A tryptophan, set in a loop beside an arginine and a glutamate, is the landmark of this site on a nucleotidyltransferase from Alphaproteobacteria. An 80-residue minibinder meets the site with its third and fourth helices. The structures, and whether each edit helps, harms or preserves binding, are computed rather than measured.

Target: MSGIYQAPAMRAATGAFIESVLAAILPPVREVARDHGYAIAVHGSLARDIDLLACPWREDADPADELVKSIVVVIGSILGRCCQNGPVGIKPHGRRAYTLIHNGHIGEIDLSIMPIVTVEP

Starting binder, our first working design: MSEEAREALREELRRVIAERGSMSEEEAIRRYGEILEKFGITDPDRVEELLEVLKAEDHPGKYEAIIIIAKALRHLRRAQ

This is the structural model for those sequences.
């Protein structure tokens, strides 16, 4: 079973756990993100990891690192521990990719933050 | 928004993404702006719905599309 697939019962249990974790953290994470000027969407299959995308919807949205600090704090308050694992990944189109690990011990939270854009009037 | 509106939004987004290579960024901004107006994408709840509809396309250009949509949203918000 290693490598490609887990046993069917373990896949079902992993998915249910991921969905439960997401249900617990998503509303507070969205509230925190909105205070920083970001909208949050769930991306990915949710099979093994939680993939979140944060997009600024206001010109005065806070820098990505400030958002991440607040998200780490709120997730830690819900799951008991949360921290950034490793350095931020810099991706095409200015996307910043953060990996967060939490006390749940199953799946990482992959948080992508899109850049603040400005336009000429 | 309703499930019917979500499906209509998906179709509109898919069309612009598919045609993206044949238009300038300025034209793409106008096309996405028309979609934002048509579906009333004016607050973070609606933006979150749009982003979730966009994930279903899993298109390789989705991150570029998100940047252009953000530019279109900024133009619309400044016009208010």
């Amino acid at each position: 079973m290693s490598g490609i697939y887990q046993a069917p019962a373990m896949r079902a249990a992993t998915g249910a756990f991921i969905e439960s974790v997401l249900a617990a953290i998503l509303p507070p994470v969205r509230e925190v993100a909105r205070d920083h000027g970001y909208a949050i969407a769930v991306h990915g299959s949710l099979a093994r990891d939680i993939d979140l995308l944060a997009c600024p919807w206001r010109e005065d949205a806070d820098p990505a690192d400030e958002l991440v600090k607040s998200i780490v704090v709120v997730i830690g308050s819900i799951l008991g521990r949360c921290c950034q694992n490793g350095p931020v990944g810099i991706k095409p189109h200015g996307r910043r990719a953060y990996t967060l690990i939490h006390n749940g011990h199953i799946g990482e939270i992959d948080l992508s933050i899109m850049p603040i854009v400005t336009v000429e009037p | 928004m309703s499930e019917e509106a979500r499906e209509a939004l998906r179709e509109e987004l898919r069309r612009v993404i598919a045609e993206r290579g044949s238009m300038s960024e300025e034209e793409a901004i106008r096309r996405y702006g028309e979609i934002l107006e048509k579906f009333g994408i004016t607050d973070p709840d609606r933006v979150e719905e749009l982003l979730e509809v966009l994930k279903a396309e899993d298109h390789p250009g989705k991150y570029e599309a998100i940047i252009i949509i953000a530019k279109a949203l900024r133009h619309l918000r400044r016009a208010q």

## Design 1: E52D

Does E52D, in helix 3, make this a weaker binder?

Result: Not weaker, just equivalent in the prediction. The shorter aspartate gives up a salt bridge to target R30 and packing against A41, so neither seems essential. The binder keeps E52.

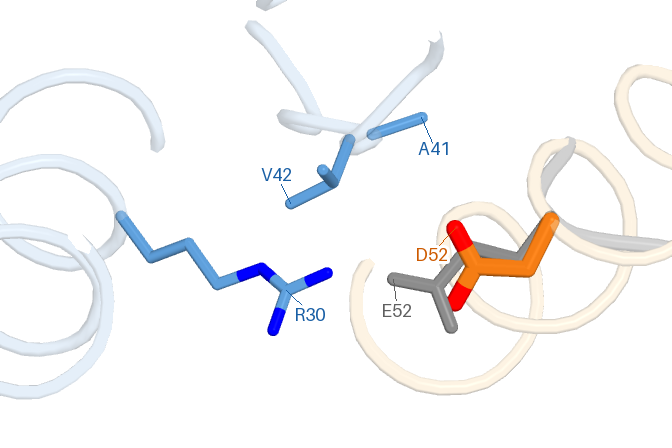
E52D, with the old side chain gray, the new one orange, and target R30, A41 and V42 blue. The close-ups each come from a single predicted structure, whose polar contacts are dashed; some don't hold up in repeat predictions, and the text doesn't count them.

## Design 2: E52Q

Does E52Q enhance affinity over the working design?

Result: No, predicted affinity is comparable. Neutral glutamine still rests on target A41 and trades the salt bridge for a hydrogen bond to the V42 backbone. The edit is set aside.

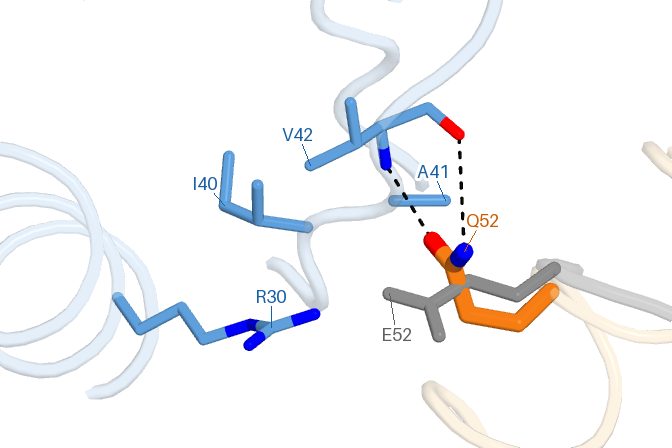
E52Q with target R30, I40, A41 and V42.

## Design 3: I66H

How does I66H, in helix 4, look for binding?

Result: Unremarkable, with predicted binding unchanged. Histidine keeps isoleucine's contact with target M114 and adds L53 and C55, but its polarity may offset the extra packing. The binder keeps I66.

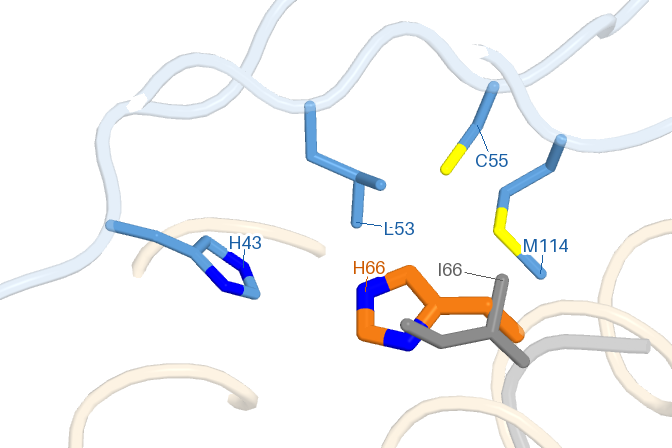
I66H with target L53, C55 and M114.

## Design 4: E48L and R74K

Would E48L with R74K be preferred over the working design?

Result: No; neither design is predicted to bind better. Leucine, in helix 3, forfeits salt bridges to target R30 and R34, while lysine, in helix 4, preserves the bridge to target E59. Neither edit is kept.

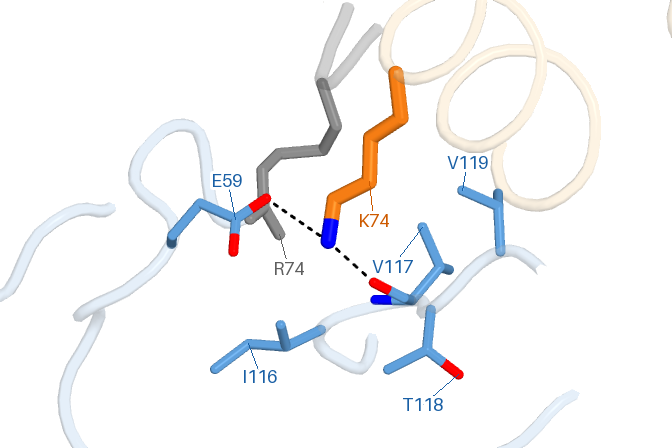
R74K with target E59, V117 and V119.

## Design 5: T42Y and R78W

How would T42Y and R78W change engagement with the target?

Result: They leave modelled engagement unchanged and are dropped. Binder loop position 42 only grazes target W57 either way. In helix 4, tryptophan loses arginine's bonds to target E59 and the V119 backbone, finding no lasting replacement.

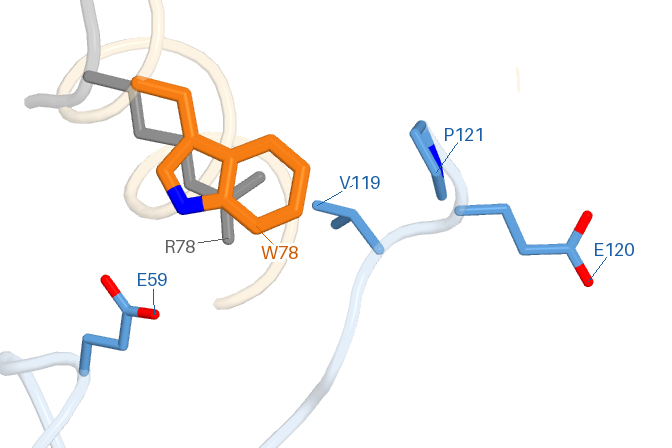
R78W with target E59 and V119.

## Design 6: R74I

What's the binding verdict on R74I?

Result: Favorable, with far stronger predicted binding. Arginine's salt bridge to target E59 and hydrogen bond to the V117 backbone give way to isoleucine packing against E59, V117 and V119. A compact nonpolar side chain probably suits those valines better than a long charged one. R74I joins the working design.

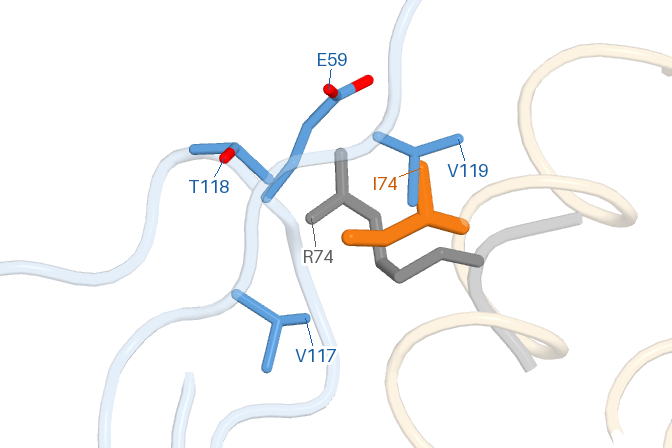
R74I with target E59, V117 and V119.

## Design 7: Y63R

Does Y63R, in helix 4, make the binder weaker?

Result: Yes, it is predicted to be much weaker. Tyrosine lies against target L53, H93, R95 and M114; arginine retains only R95, bringing two positive charges together. Lost packing and repulsion probably both contribute. The binder keeps Y63.

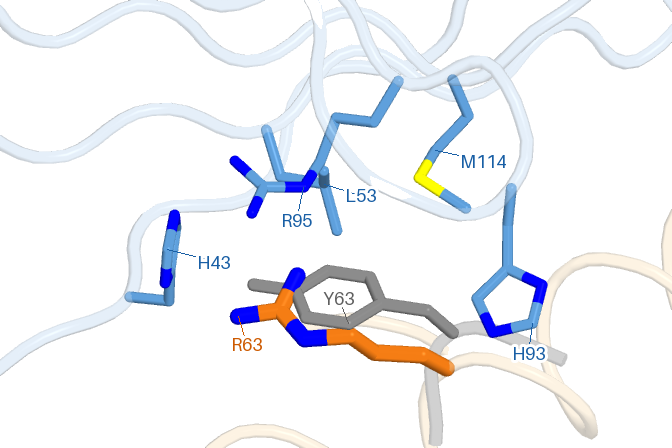
Y63R with target L53, H93, R95 and M114.

## Design 8: I74P

Does the I74P variant show enhanced affinity?

Result: No, predicted affinity is sharply diminished. Isoleucine sits against target E59, V117 and V119, whereas the proline variant cannot be placed reliably. Proline lacks a backbone amide hydrogen and may disrupt helix 4. Isoleucine stays.

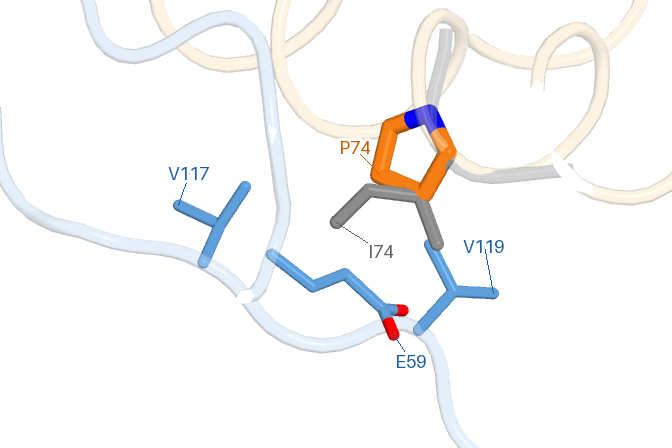
I74P with target E59, V117 and V119.

## Design 9: E48D and K71R

How do E48D and K71R look for binding?

Result: Poor; predicted binding deteriorates greatly. Aspartate keeps the bridges to target R30 and R34 but loses packing on R30 and A39. Arginine, like lysine, touches target V117 and V119. Elsewhere, binder I66 and I67 lose target M114 and V117, respectively. Looser packing may be responsible, but neither edit can be singled out. Both are dropped.

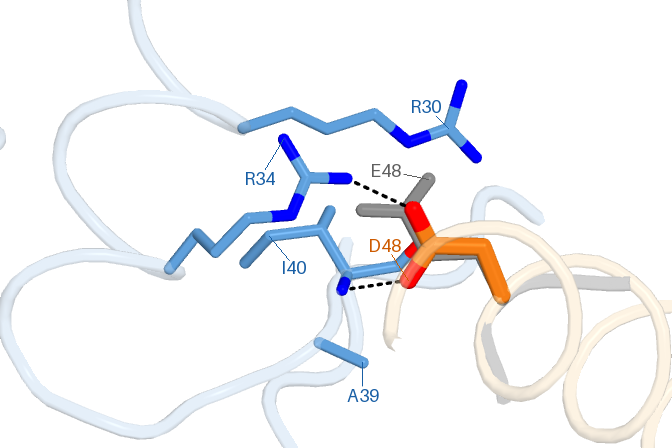
E48D with target R30, R34, A39 and I40.

## Design 10: I67N

Would I67N, in helix 4, be preferred for engaging the target?

Result: Yes, it is expected to bind better. Isoleucine touches target M114, P115 and V117; asparagine keeps P115 and hydrogen-bonds to the H93 backbone. Satisfying that backbone group may outweigh the lost packing. I67N is carried forward.

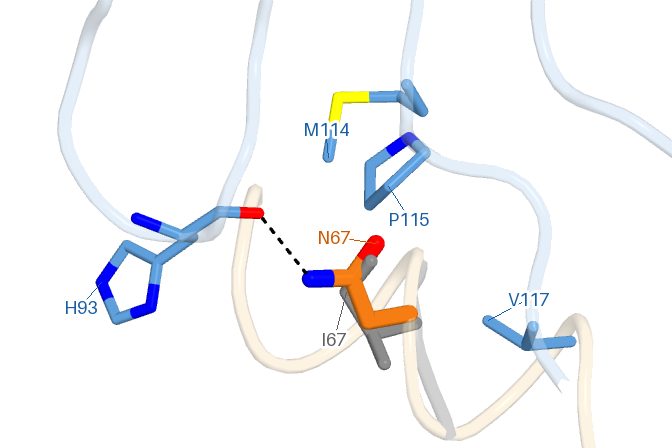
I67N with target H93, M114, P115 and V117.

## Design 11: L73F and H75R

How would L73F and H75R, both in helix 4, change engagement?

Result: They strengthen modelled engagement, and both are kept. Phenylalanine replaces leucine against target W57, pairing two aromatic side chains. Arginine keeps histidine's contact with target V119 and adds a hydrogen bond to the E120 backbone. Either edit could account for the gain.

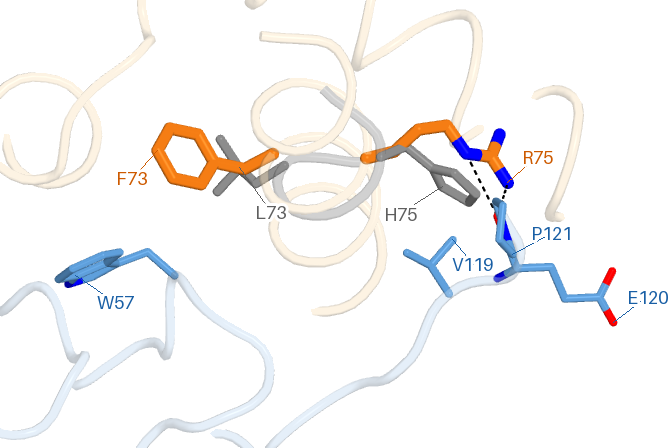
L73F and H75R with target W57, V119 and E120.

## Design 12: L36F and V47L

What's the verdict on L36F with V47L?

Result: Favorable, with stronger predicted binding. Binder position 36, in helix 2, makes no lasting target contact either way, and position 47, in helix 3, still touches target A39. These contacts do not explain the gain. Both edits are kept.

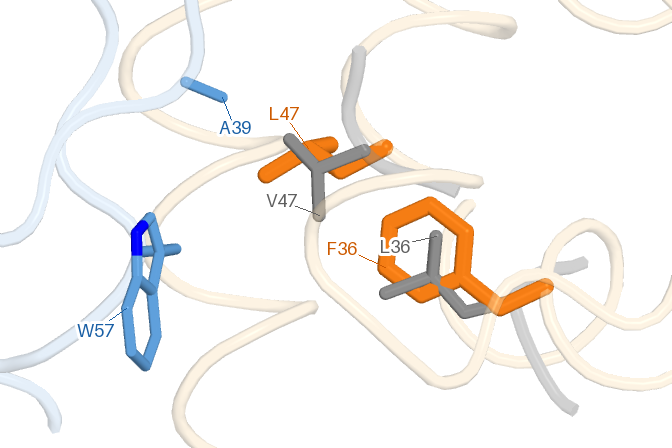
V47L and L36F with target A39 and W57.

## Design 13: P44L and K55L

Do P44L and K55L, in helix 3, make a weaker binder?

Result: Not weaker; predicted to be stronger, in fact. Binder L44 keeps proline's contacts with target R34 and W57, while binder L55 keeps lysine's contact with target H43 and adds L53. Extra nonpolar packing may help, though the edits are not separated. Both are carried forward.

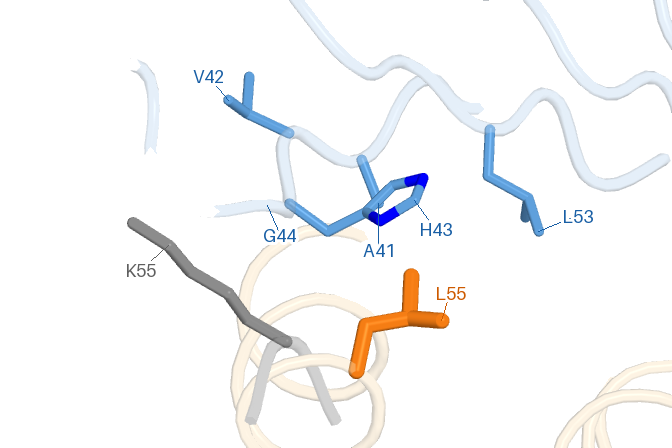
K55L with target H43 and L53.

## Design 14: A70L and R75S

Do A70L and R75S enhance affinity over the working design?

Result: No, computed affinity is comparable. Leucine settles against target C55, P56 and V117, which alanine only skims, but packing is lost elsewhere. Serine merely brushes target V119, as arginine now does. Neither edit is kept.

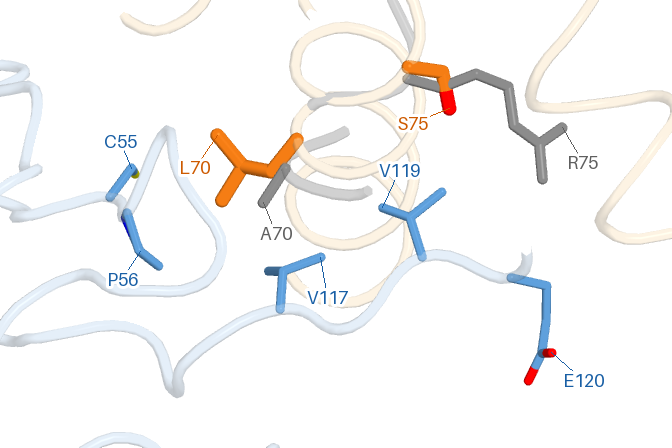
A70L and R75S with target C55, P56, V117 and V119.

## Design 15: R77E

How does R77E, in helix 4, look for binding?

Result: Unremarkable, with no predicted change. Glutamate reverses the charge and largely loses arginine's contact with target W57, suggesting that contact matters little. The binder keeps R77.

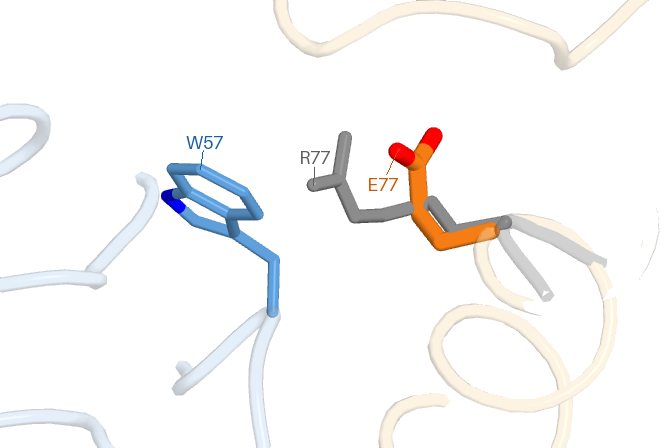
R77E with target W57.

## Design 16: E64H and R78A

Would E64H with R78A be preferred over the working design?

Result: No; predicted binding is about equal. Histidine, like glutamate, rests on target H93. Alanine loses arginine's bridge to target E59 and hydrogen bonds to the V119 and E120 backbones, which appear dispensable. Both edits are set aside.

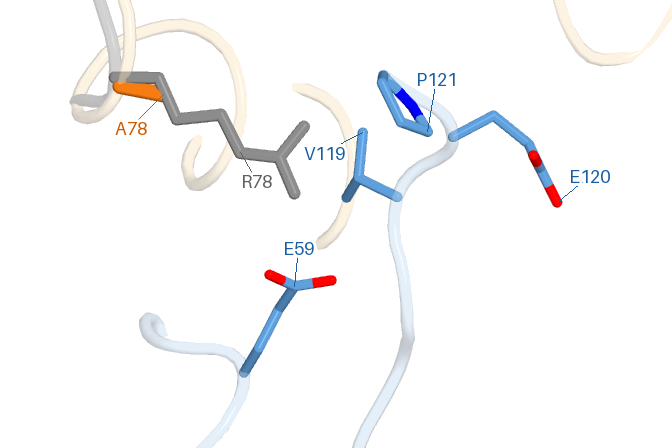
R78A with target E59, V119 and E120.

## Design 17: E48Q and R77K

How would E48Q and R77K change engagement?

Result: Predicted engagement is unchanged, and neither is kept. Glutamine preserves glutamate's packing and its hydrogen bond to the target I40 backbone, without the bridges to R30 and R34. Lysine lets go of target W57.

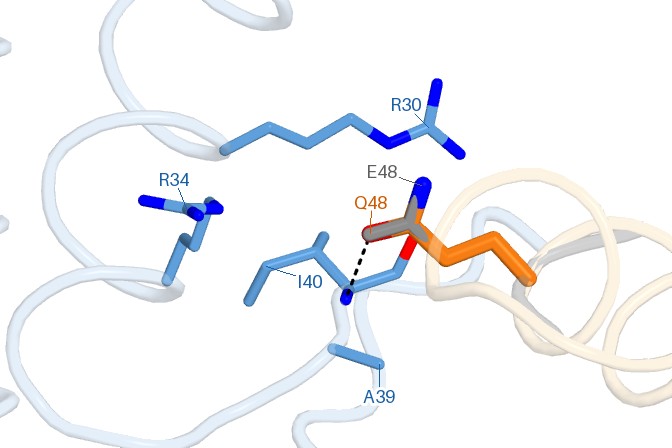
E48Q with target R30, R34, A39 and I40.

## Design 18: L44Y

What's the binding verdict on L44Y?

Result: Indifferent, with no real change predicted. Tyrosine covers target R34 and W57 as leucine does, and its added hydrogen bond to R34 may simply replace one to water. Leucine stays.

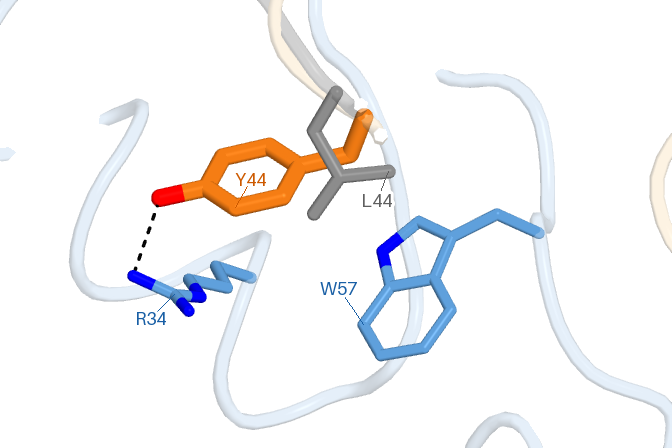
L44Y with target R34 and W57.

## Design 19: F73T and R75Q

Do F73T and R75Q weaken the binder?

Result: No, predicted binding is equivalent. Threonine still touches target W57, so a ring seems unnecessary here, and glutamine, like arginine, hardly reaches target V119. The working design stands.

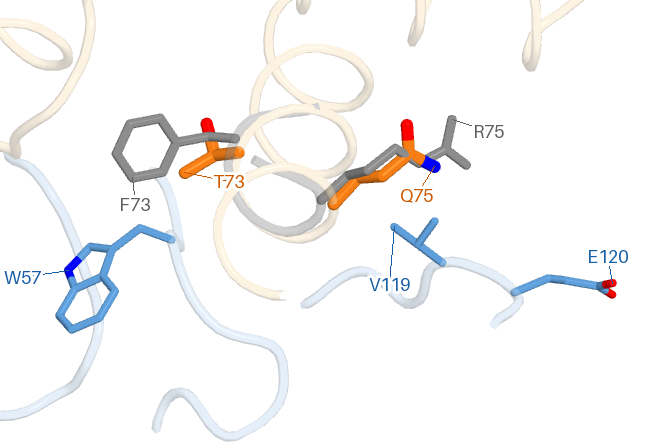
F73T and R75Q with target W57, V119 and E120.

## What this target wants

The best overall is design 13, predicted to bind far better than the start, with a confidently modelled interface. It carries L36F, P44L, V47L, K55L, I67N, L73F, R74I and H75R.

Final binder: MSEEAREALREELRRVIAERGSMSEEEAIRRYGEIFEKFGITDLDRLEELLEVLLAEDHPGKYEAINIIAKAFIRLRRAQ

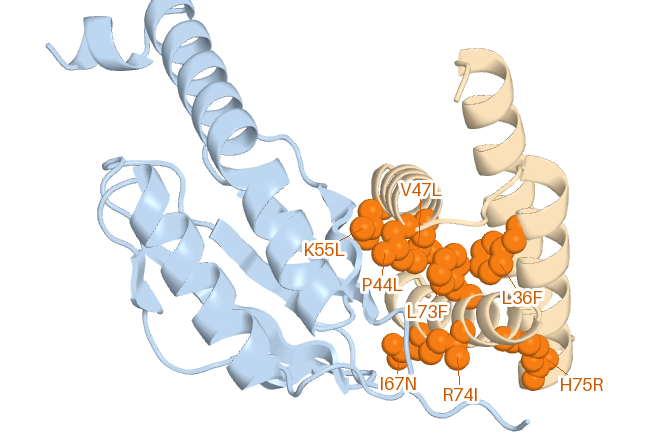
The final complex, with the target pale blue, the binder pale orange, and side chains that differ from the start as orange spheres.

The predictions point most clearly to three positions in binder helix 4. They favor isoleucine at 74, against target W57, R58, E59 and V119; tyrosine at 63, across target L53, H93, R95 and M114; and asparagine at 67, bonding to the target H93 backbone. Along binder helix 3 they favor leucines at 44, 47 and 55, around the untested L51, although those gains come from paired edits, as does the gain with F73 and R75.

Salt bridges seem to count for less: those from binder positions 48, 52 and 78 can each go with little predicted cost, and extra contacts at 66 or 70 bring no evident benefit. The things to avoid in the binder are proline at 74, arginine at 63 beside target R95, and the pairing of E48D with K71R. Above all, the predictions favor well-fitted nonpolar packing, with a polar side chain where the target's backbone offers a partner.